Client: The target is a lipocalin-like domain-containing protein from an Acidobacteriota bacterium: MRKYVFGACLVLAASAFGQGARSADPIFGRWMMDQTRSVNNRNGDHAKFPTQHVRILAPEAGGVRNTLADSPTSSPTYSYAAPFDGKDHPDSRTPGKDQTLAHWHLAPDLIVRLQKTDGKASEWVIYTVSSDGKTFTSISWAPSKPDLQDVQVFTRGN

The starting binder is an 81-residue minibinder: MDEIDKLIGLVYGEGPEEFQLELKKLMKKLEKILEKMEKDPGNKELLEAAKEVIEEQKEFVKKEAKKELKKKKDDDDDDDD

Folding the sequences together gives this model.
């Protein structure tokens, strides 16, 4: 039996492991919406997205900066930062409302977010990236309605 | 066909009924874990459980995509031993 193929796989894994910067986390990047694969089914109506949204996830102070624009050429609709501590933080996107966001960074390619409104869970979100690092998916739903999902698909940009 | 295409199919109610039912089971299982995480957000066992169920969902959709490719191959060359 030949073992050198197995050893080559270990060498590749060790090389990737040797990178210490968080730039190796595949979830962070500039993501361009694929409108044909995106669908908002939160209301059961399979709503489409009229423009190519741009989402930027960047590491910031033990958490994420999440920026969304309604098109590649528009100013951000929002930009917030929040730590990966699973705790409720004020949602800066909704000033004057009692809304909070909590984030968990479960894996380099996986973030879970919880939105609360008036102290009660109002939206779950999963952010995940494909194994090749090229496709980002946002899956969101209201509590107790996991069948009614907003699914947004993005490809990695520049 | 990749796992994302199968996820989109769920949103449209597409695919075999067994596939739809199993994905719904996995999402309900996930939401139960996430509800516990809401109440105990630093619990490492719950975080690992959520990660495991999300990975289980991904693997299930990958297997279903491969199963569909196998069905097409079987239709083309059903005489395999």
């Amino acid at each position: 039996m030949r073992k050198y193929v197995f050893g080559a796989c270990l060498v590749l894994a060790a090389s990737a492991f040797g990178q210490g910067a968080r730039s190796a986390d595949p979830i962070f990047g500039r993501w361009m919406m694929d409108q044909t694969r995106s669908v908002n089914n939160r209301n059961g109506d399979h709503a489409k997205f009229p423009t190519q949204h741009v989402r930027i996830l960047a590491p910031e102070a033990g958490g994420v900066r999440n920026t969304l624009a309604d098109s590649p050429t528009s100013s951000p609709t929002y930009s917030y930062a929040a730590p990966f501590d699973g705790k409720d933080h004020p949602d800066s996107r909704t000033p004057g409302k009692d809304q909070t966001l909590a984030h968990w960074h479960l894996a380099p390619d996986l973030i879970v977010r919880l939105q609360k409104t008036d102290g009660k869970a109002s939206e779950w979100v999963i952010y995940t990236v494909s194994s090749d690092g090229k496709t980002f998916t946002s899956i969101s739903w209201a509590p107790s309605k996991p069948d009614l999902q907003d699914v947004q698909v993005f490809t990695r940009g520049n | 066909m990749d796992e994302i295409d199968k996820l989109i199919g769920l949103v449209y109610g597409e695919g075999p009924e067994e596939f739809q039912l199993e994905l719904k089971k996995l999402m309900k299982k996930l939401e139960k874990i996430l509800e516990k995480m809401e109440k105990d957000p630093g619990n490492k066992e719950l975080l690992e459980a959520a990660k495991e169920v999300i990975e289980e969902q991904k693997e299930f959709v990958k297997k279903e995509a491969k199963k569909e490719l196998k069905k097409k191959k079987d239709d083309d060359d059903d005489d395999d031993d």

Where does it sit?

Consultant: Three helices lie across the target's strands and adjoining loops. Helix 1 sits near the target's Arg37 and Val39, helix 2 along Trp124 and Trp141, and helix 3 by Leu106 and Ile126. All structures and outcomes here come from computation, and none from experiment.

Client: Each swap is in the binder, and the partners I name are the target's. Take E31W/L34W/K51I. Glu31 hydrogen-bonds to Trp141 and the Ser144 backbone, Leu34 packs against Trp124 and Trp141, and Lys51 against Leu106.

Consultant: This variant is far less likely to bind, by the model, and has no reliable pose. Two new tryptophans may crowd the target's own pair. The starting design remains the baseline.

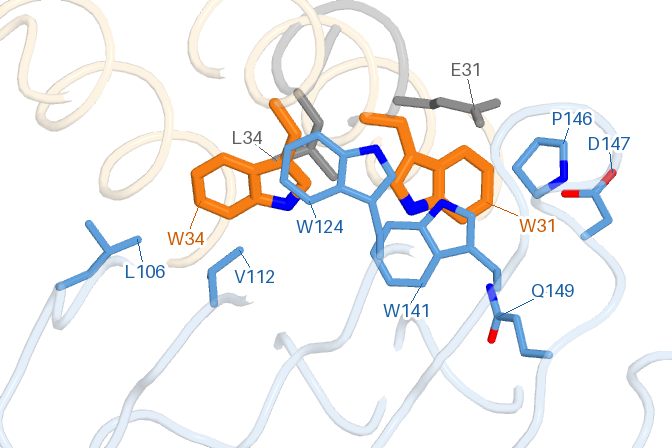
L34W and E31W near the target's Trp124 and Trp141, with old side chains gray, new ones orange and target residues blue. Throughout, dashed lines are the polar contacts of just the one model drawn; a bond that most other predictions lack is treated as absent in the text.

Client: What about I4F/L7Y/L47K? Ile4 touches Arg37, Thr135 and Val153, Leu7 touches Ile139, and Leu47 touches Trp104 and Leu106.

Consultant: Predicted affinity is about unchanged, so the baseline stays. The binder shifts, neither new ring finds a steady partner, and Lys47 keeps only Leu106. Those lost contacts seem dispensable, or are offset by gains along helix 2.

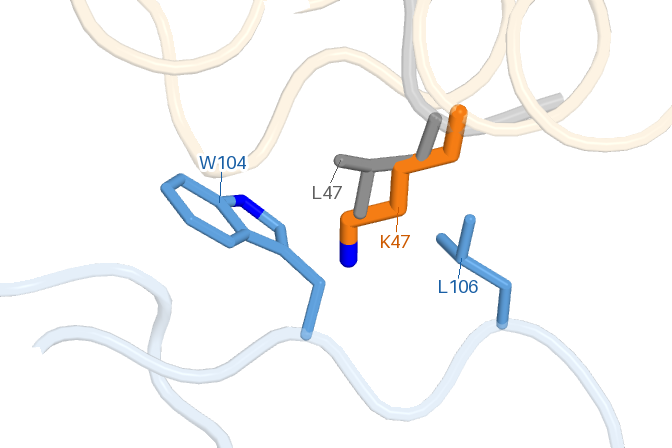
L47K with the target's Trp104 and Leu106.

Client: And Y12D/E31K? Tyr12 rests on Val39 and His46, and Glu31 has its two hydrogen bonds.

Consultant: Predicted affinity decreases sharply. In a shifted pose, Asp12 bonds to His46 and Lys31 to the Pro143 backbone, but the Trp141 bond is gone. Lysine cannot accept a hydrogen bond from tryptophan's ring NH, which may be part of the cost.

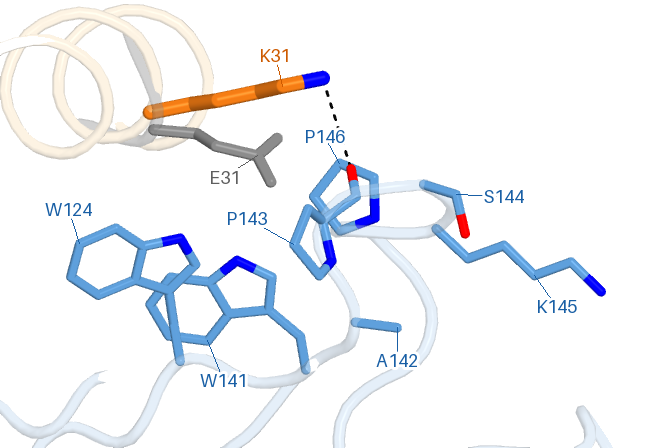
E31K beside the target's Trp141 and Pro143.

Client: I4A/Y12F trims Ile4, by Arg37, Thr135 and Val153, and removes the hydroxyl from Tyr12, by Val39 and His46.

Consultant: The pair is computed to be roughly neutral and is not kept. Ala4 touches only Arg37, and the binder's Asp5 loses its salt bridge there. Phe12 meets Val39, Asn41, Gln149 and Val151, so the ring seems able to pack without its hydroxyl.

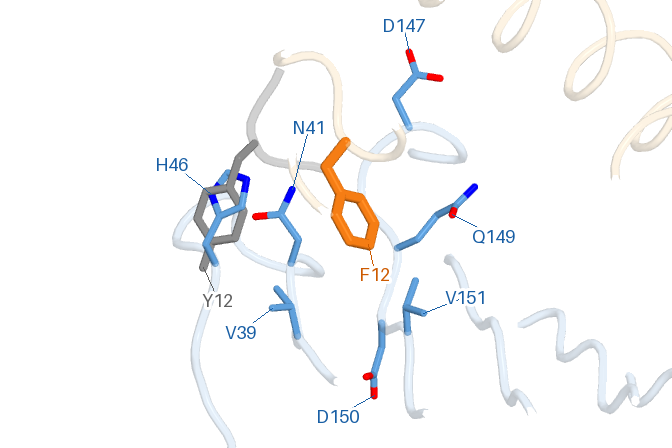
Y12F among the target's Val39, Asn41 and Val151, with the old binder overlaid on the new pose.

Client: How does E38W/K51E do? Glu38 lies against Leu114, Lys116 and Trp124, and Lys51 against Leu106.

Consultant: It is computed to be strongly unfavorable. Trp38 trades Trp124 for Ala121, Glu51 only grazes Leu106, and the binder's Pro41 loses Gly86 and Trp104. The larger ring may lever that loop away, though the charge reversal could also contribute.

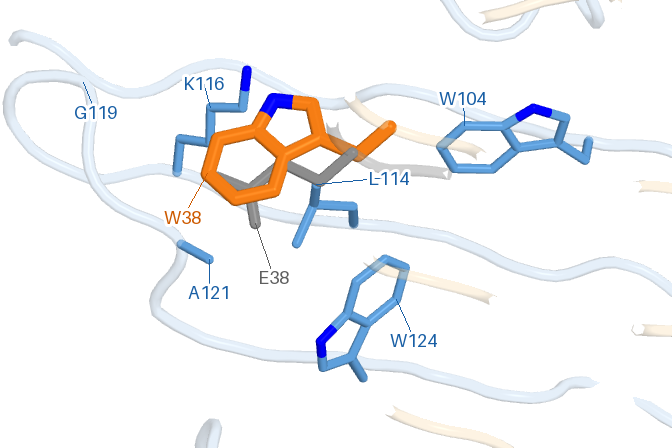
E38W near the target's Leu114, Lys116 and Ala121.

Client: In D2S/L10K/L34Y, Asp2 just brushes Arg37, Leu10 has no steady partner, and Leu34 sits on Trp124 and Trp141.

Consultant: By the model, binding is much less likely, with no dependable pose. I suspect Tyr34 is too bulky, since it replaces the only well-packed residue of the three, but it is not tested alone.

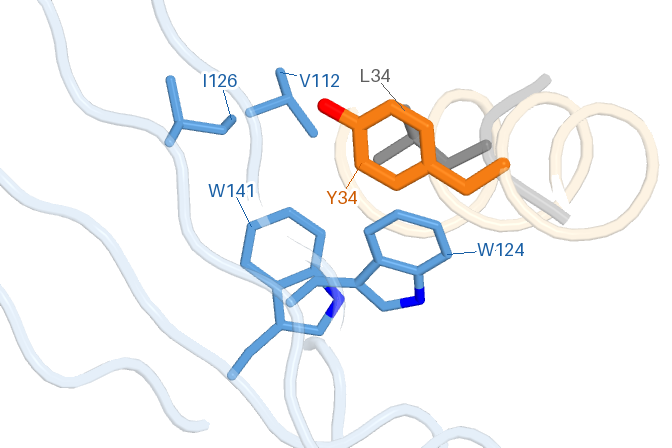
L34Y with the target's Trp124 and Trp141.

Client: Next is I8W/Y12L/A50V. Ile8 contacts Arg37 and Val151, Tyr12 contacts Val39 and His46, and Ala50 hardly reaches Leu106.

Consultant: Predicted affinity decreases. Val50 now packs against Leu106, while Trp8 moves to Ile139 and Leu12 to Ile139 and Val151. The new hydrophobic contacts apparently fail to repay those that helix 1 gives up.

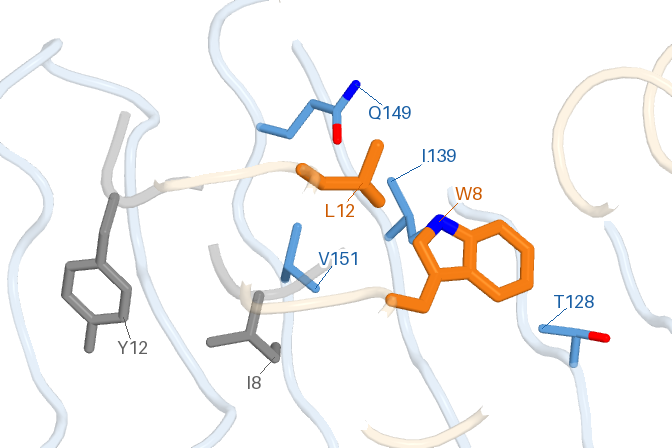
Y12L and I8W near the target's Ile139 and Val151, with the old binder overlaid on the new pose.

Client: And I4K/V11T/K51M? Ile4 sits by Arg37, Thr135 and Val153, and Lys51 by Leu106. Val11 touches Val39 and Asn41, and its backbone bonds to Asn41 and His46.

Consultant: The computed effect is very unfavorable. Met51 keeps Leu106, but Lys4 and Thr11 have no steady contacts, and the binder's Pro41 loses its bond to Trp104. Making two hydrophobic positions polar may loosen helix 1.

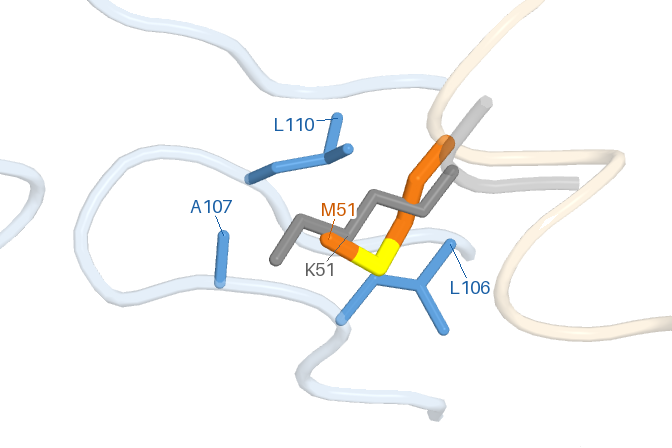
K51M by the target's Leu106, Ala107 and Leu110.

Client: E31Y/L34I changes Glu31, bonded to Trp141 and the Ser144 backbone, and Leu34, which spans both tryptophans.

Consultant: A large decrease in affinity is predicted. Tyr31 still bonds to Trp141 but not to the loop backbone, and Ile34 reaches only Trp124. Isoleucine branches closer to the main chain than leucine, so shape may matter as much as hydrophobicity.

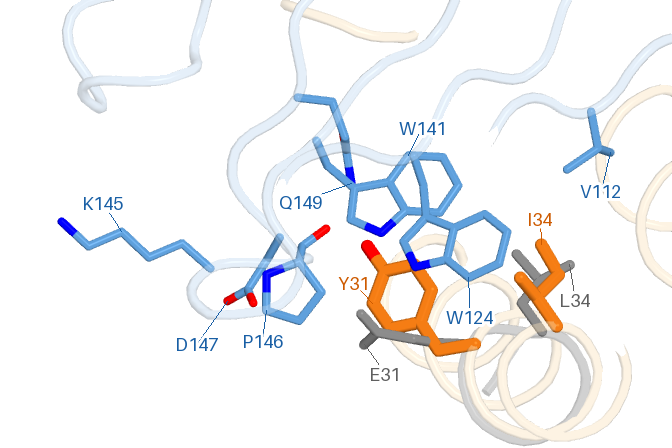
E31Y and L34I against the target's Trp124, Trp141 and Pro146.

Client: What of V11A/E31D/A50G? All three get smaller: Val11 by Val39 and Asn41, Glu31 by Trp141, and Ala50 at the edge of Leu106.

Consultant: This one is less likely to bind, by the model. Ala11 loses its partners, and Asp31 keeps the charge but makes neither hydrogen bond. Negative charge alone seems insufficient there, and glycine may also weaken helix 3.

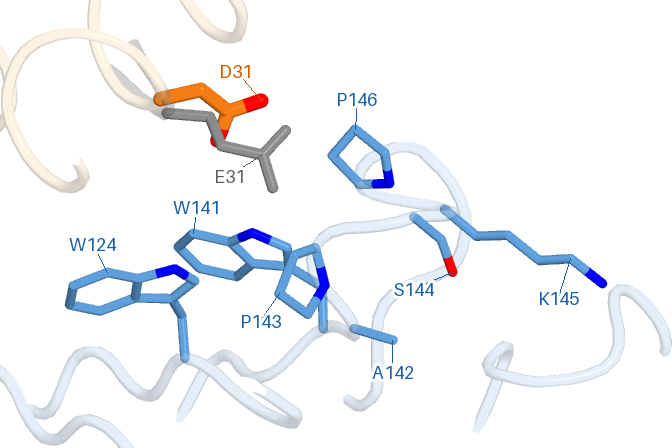
E31D beside the target's Trp141 and Pro146.

Client: I4L/E31P replaces Ile4, on Arg37, Thr135 and Val153, and the doubly hydrogen-bonded Glu31.

Consultant: It is computed to be unfavorable. Leu4 keeps only Thr135, Pro31 scarcely meets Pro146, and the binder's Lys24 and Met27 lose their contacts. Proline offers no polar side chain and probably distorts helix 2.

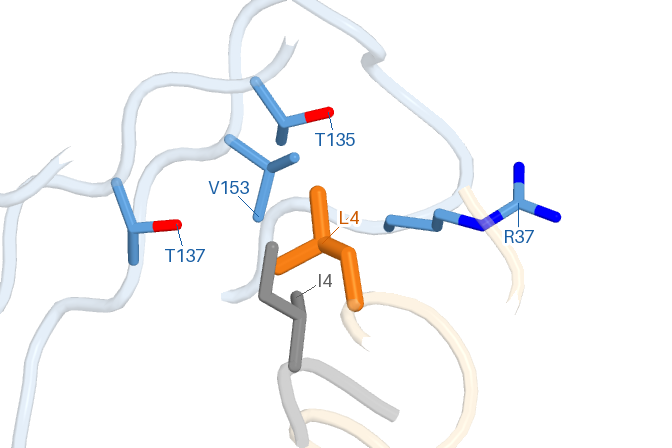
I4L near the target's Arg37, Thr135 and Val153.

Client: And L34A/E38A? Leu34 covers Trp124 and Trp141, while Glu38 covers Leu114, Lys116 and Trp124.

Consultant: Predicted affinity decreases steeply. Ala34 retains only Trp124, and Ala38 makes just glancing contacts. Two methyl groups probably leave this broad surface underfilled.

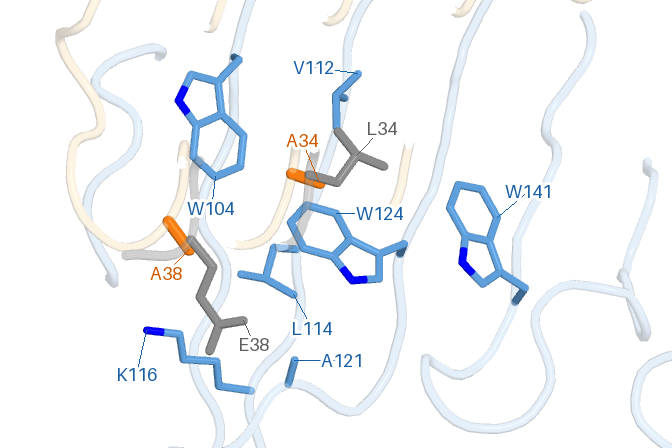
E38A and L34A facing the target's Leu114, Lys116, Trp124 and Trp141.

Client: In D5S/L30Y, Asp5 forms a salt bridge with Arg37, and Leu30 lightly touches Ile126 and Trp141.

Consultant: The model makes binding far less likely and finds no trustworthy pose. I4A/Y12F loses that same bridge without a net penalty, so crowding by Tyr30 is my tentative explanation.

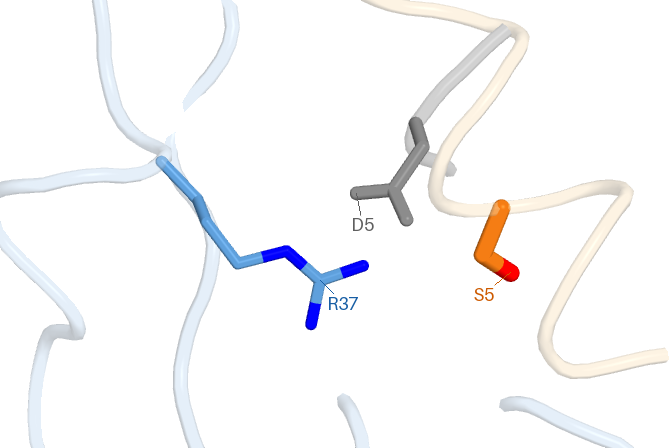
D5S and the target's Arg37, with the variant overlaid on the earlier pose.

Client: How about M27Y/E31I/M37K? Met27 lies on Trp141 and Pro146, Glu31 bonds to Trp141, and the binder's Met37 lies on Trp104.

Consultant: These are computed to be highly unfavorable. Ile31 packs against Trp141 and Pro146 but cannot make side-chain hydrogen bonds. Tyr27 and Lys37 make only faint contacts, and the binder's Pro41 leaves Trp104. The losses at both tryptophans may add up.

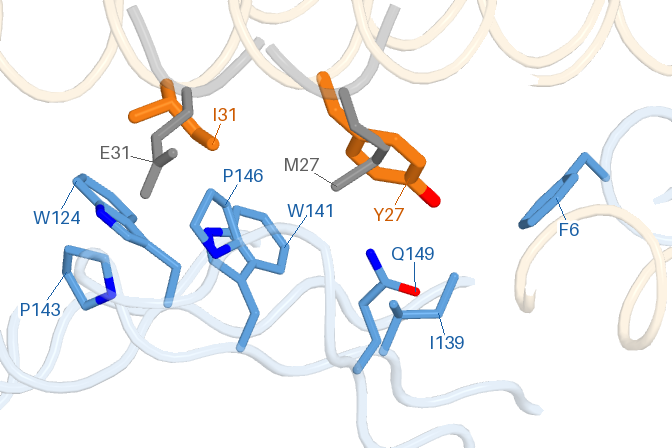
E31I and M27Y near the target's Ile139, Trp141 and Pro146.

Client: Then D2S/G13D/E31N. Asp2 brushes Arg37, Gly13 has no steady partner, and Glu31 bonds to Trp141 and the Ser144 backbone.

Consultant: Predicted affinity increases, and this becomes the baseline. Asn31 bonds to Trp141 and the Pro143 backbone, probably because an amide can both accept and donate. Asp13 packs against Val39 and bonds to His46, while Ser2 grazes Asp132. The pose shifts, bringing Tyr12 onto the target's Ile139 and Asp5 from Arg37 to Thr135. No single swap can be credited.

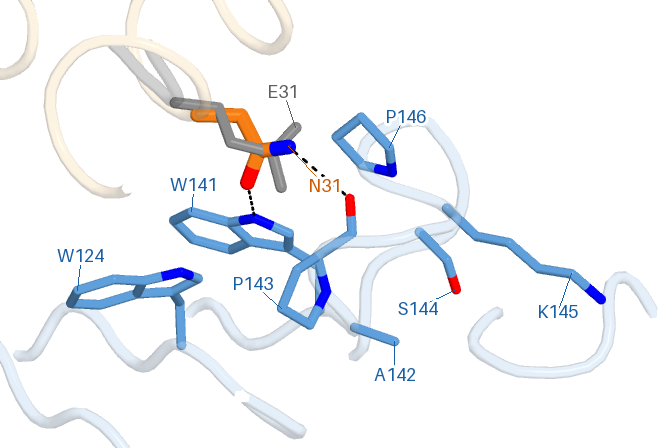
E31N beside the target's Trp141, Pro143 and Pro146.

Client: From there, D13F/L30F/I54N? Asp13 touches Val39 and bonds to His46, Leu30 now packs against Trp141, and Ile54 against Leu110 and Ile126.

Consultant: It is less likely to bind than the new baseline, by the model. Phe13 loses His46, Phe30 moves to Ile126, and Asn54 gives up Ile126 while bonding to Thr128. That new bond may be poor compensation for the lost one and for hydrophobic packing.

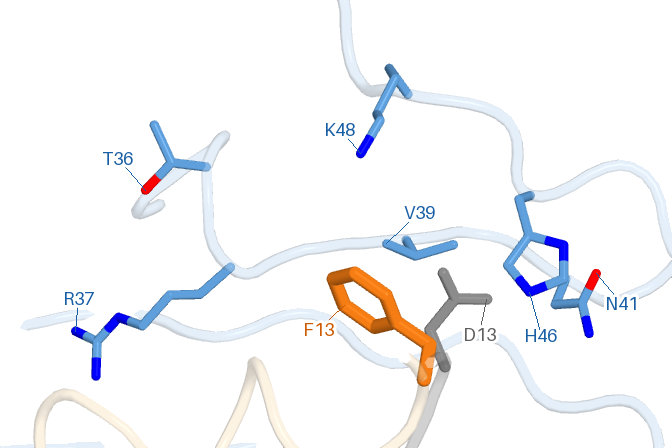
D13F near the target's Val39 and His46.

Client: What about M1Q/L10I/P41V? Met1 grazes Asp132, and Leu10 grazes Thr36 and Arg37. The binder's Pro41 touches Gly86 and Trp104, with a backbone bond to the latter.

Consultant: Predicted affinity barely moves, and the baseline stands. Gln1 has no steady partner, Ile10 meets Arg37, and Val41 keeps only Gly86. The binder's Glu38 picks up Trp104, which may compensate, so the proline's hold there seems replaceable.

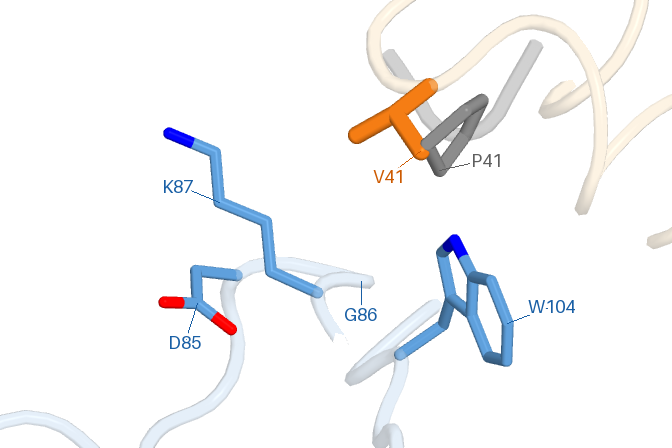
P41V by the target's Gly86 and Trp104.

Client: And G9A/K58L? Gly9 barely reaches Arg37, Val151 and Val153. Lys58 bonds to Thr128 and forms a salt bridge with Asp109.

Consultant: The pair is computed to be favorable and joins the baseline. Ala9 packs against Val151 and Leu58 against Thr128, without the bridge. The binder's Met1 gains Thr135 and Val153, and its Glu55 no longer sits near the like-charged Asp109. Alanine may also steady helix 1, but the two swaps' effects cannot be separated.

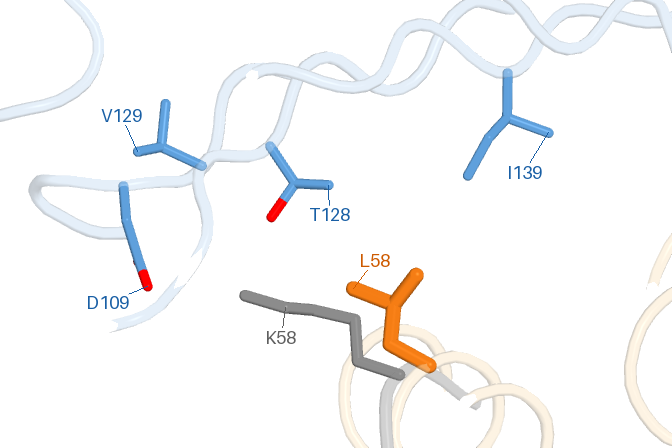
K58L near the target's Asp109 and Thr128.

Client: D13Y/L34H/I54L changes Asp13 at Val39 and His46, Leu34 at Trp124 and Trp141, and Ile54 at Leu110 and Ile126.

Consultant: Binding becomes much less likely, by the model, and no credible pose emerges, so the swaps are dropped. A polar histidine may suit the tryptophan pair poorly, and tyrosine may not reproduce aspartate's bond to His46.

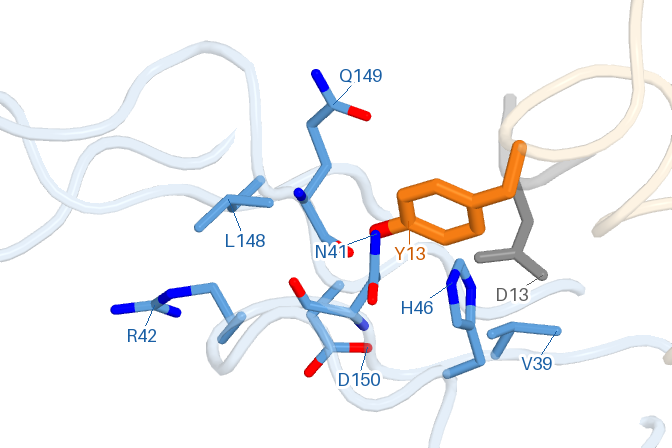
D13Y near the target's Val39 and His46, with the variant overlaid on the earlier pose.

Client: Which design comes out best?

Consultant: The one carrying D2S/G9A/G13D/E31N/K58L. Its modelled interface is confident, and it is predicted to be far more likely to bind than the start: MSEIDKLIALVYDEGPEEFQLELKKLMKKLNKILEKMEKDPGNKELLEAAKEVIEEQLEFVKKEAKKELKKKKDDDDDDDD

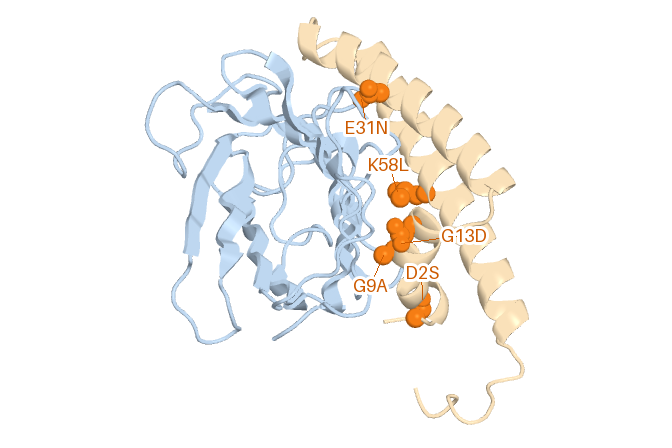
The final complex, with the target pale blue, the binder pale orange and side chains that differ from the start as orange spheres.

Client: So what does this target want?

Consultant: The predictions favor a close fit of helix 2 over the target's Trp124 and Trp141, with the binder's Met27, Leu30 and Leu34 supplying hydrophobic packing. Every variant replacing Leu34 is computed to be far worse, though each has other swaps too. Position 31 seems to need a polar side chain that bonds to both Trp141 and the nearby loop backbone, as asparagine and glutamate do. Further along, the binder's Glu38 pairs with the target's Lys116, and its Met37 covers Trp104.

On helix 1, they favor Ala9 and Tyr12 against the target's Val151, and Asp13 bonded to His46. On helix 3, they favor hydrophobic Ile54 over the target's Leu110 and Ile126, and Leu58 against Thr128. Salt bridges to the target's Arg37 and Asp109 appear optional.

The predictions argue against rings at binder positions 13, 30, 31, 34 and 38, and against cutting 34 and 38 down to alanine. Since the swaps always come in groups, these preferences remain inferences.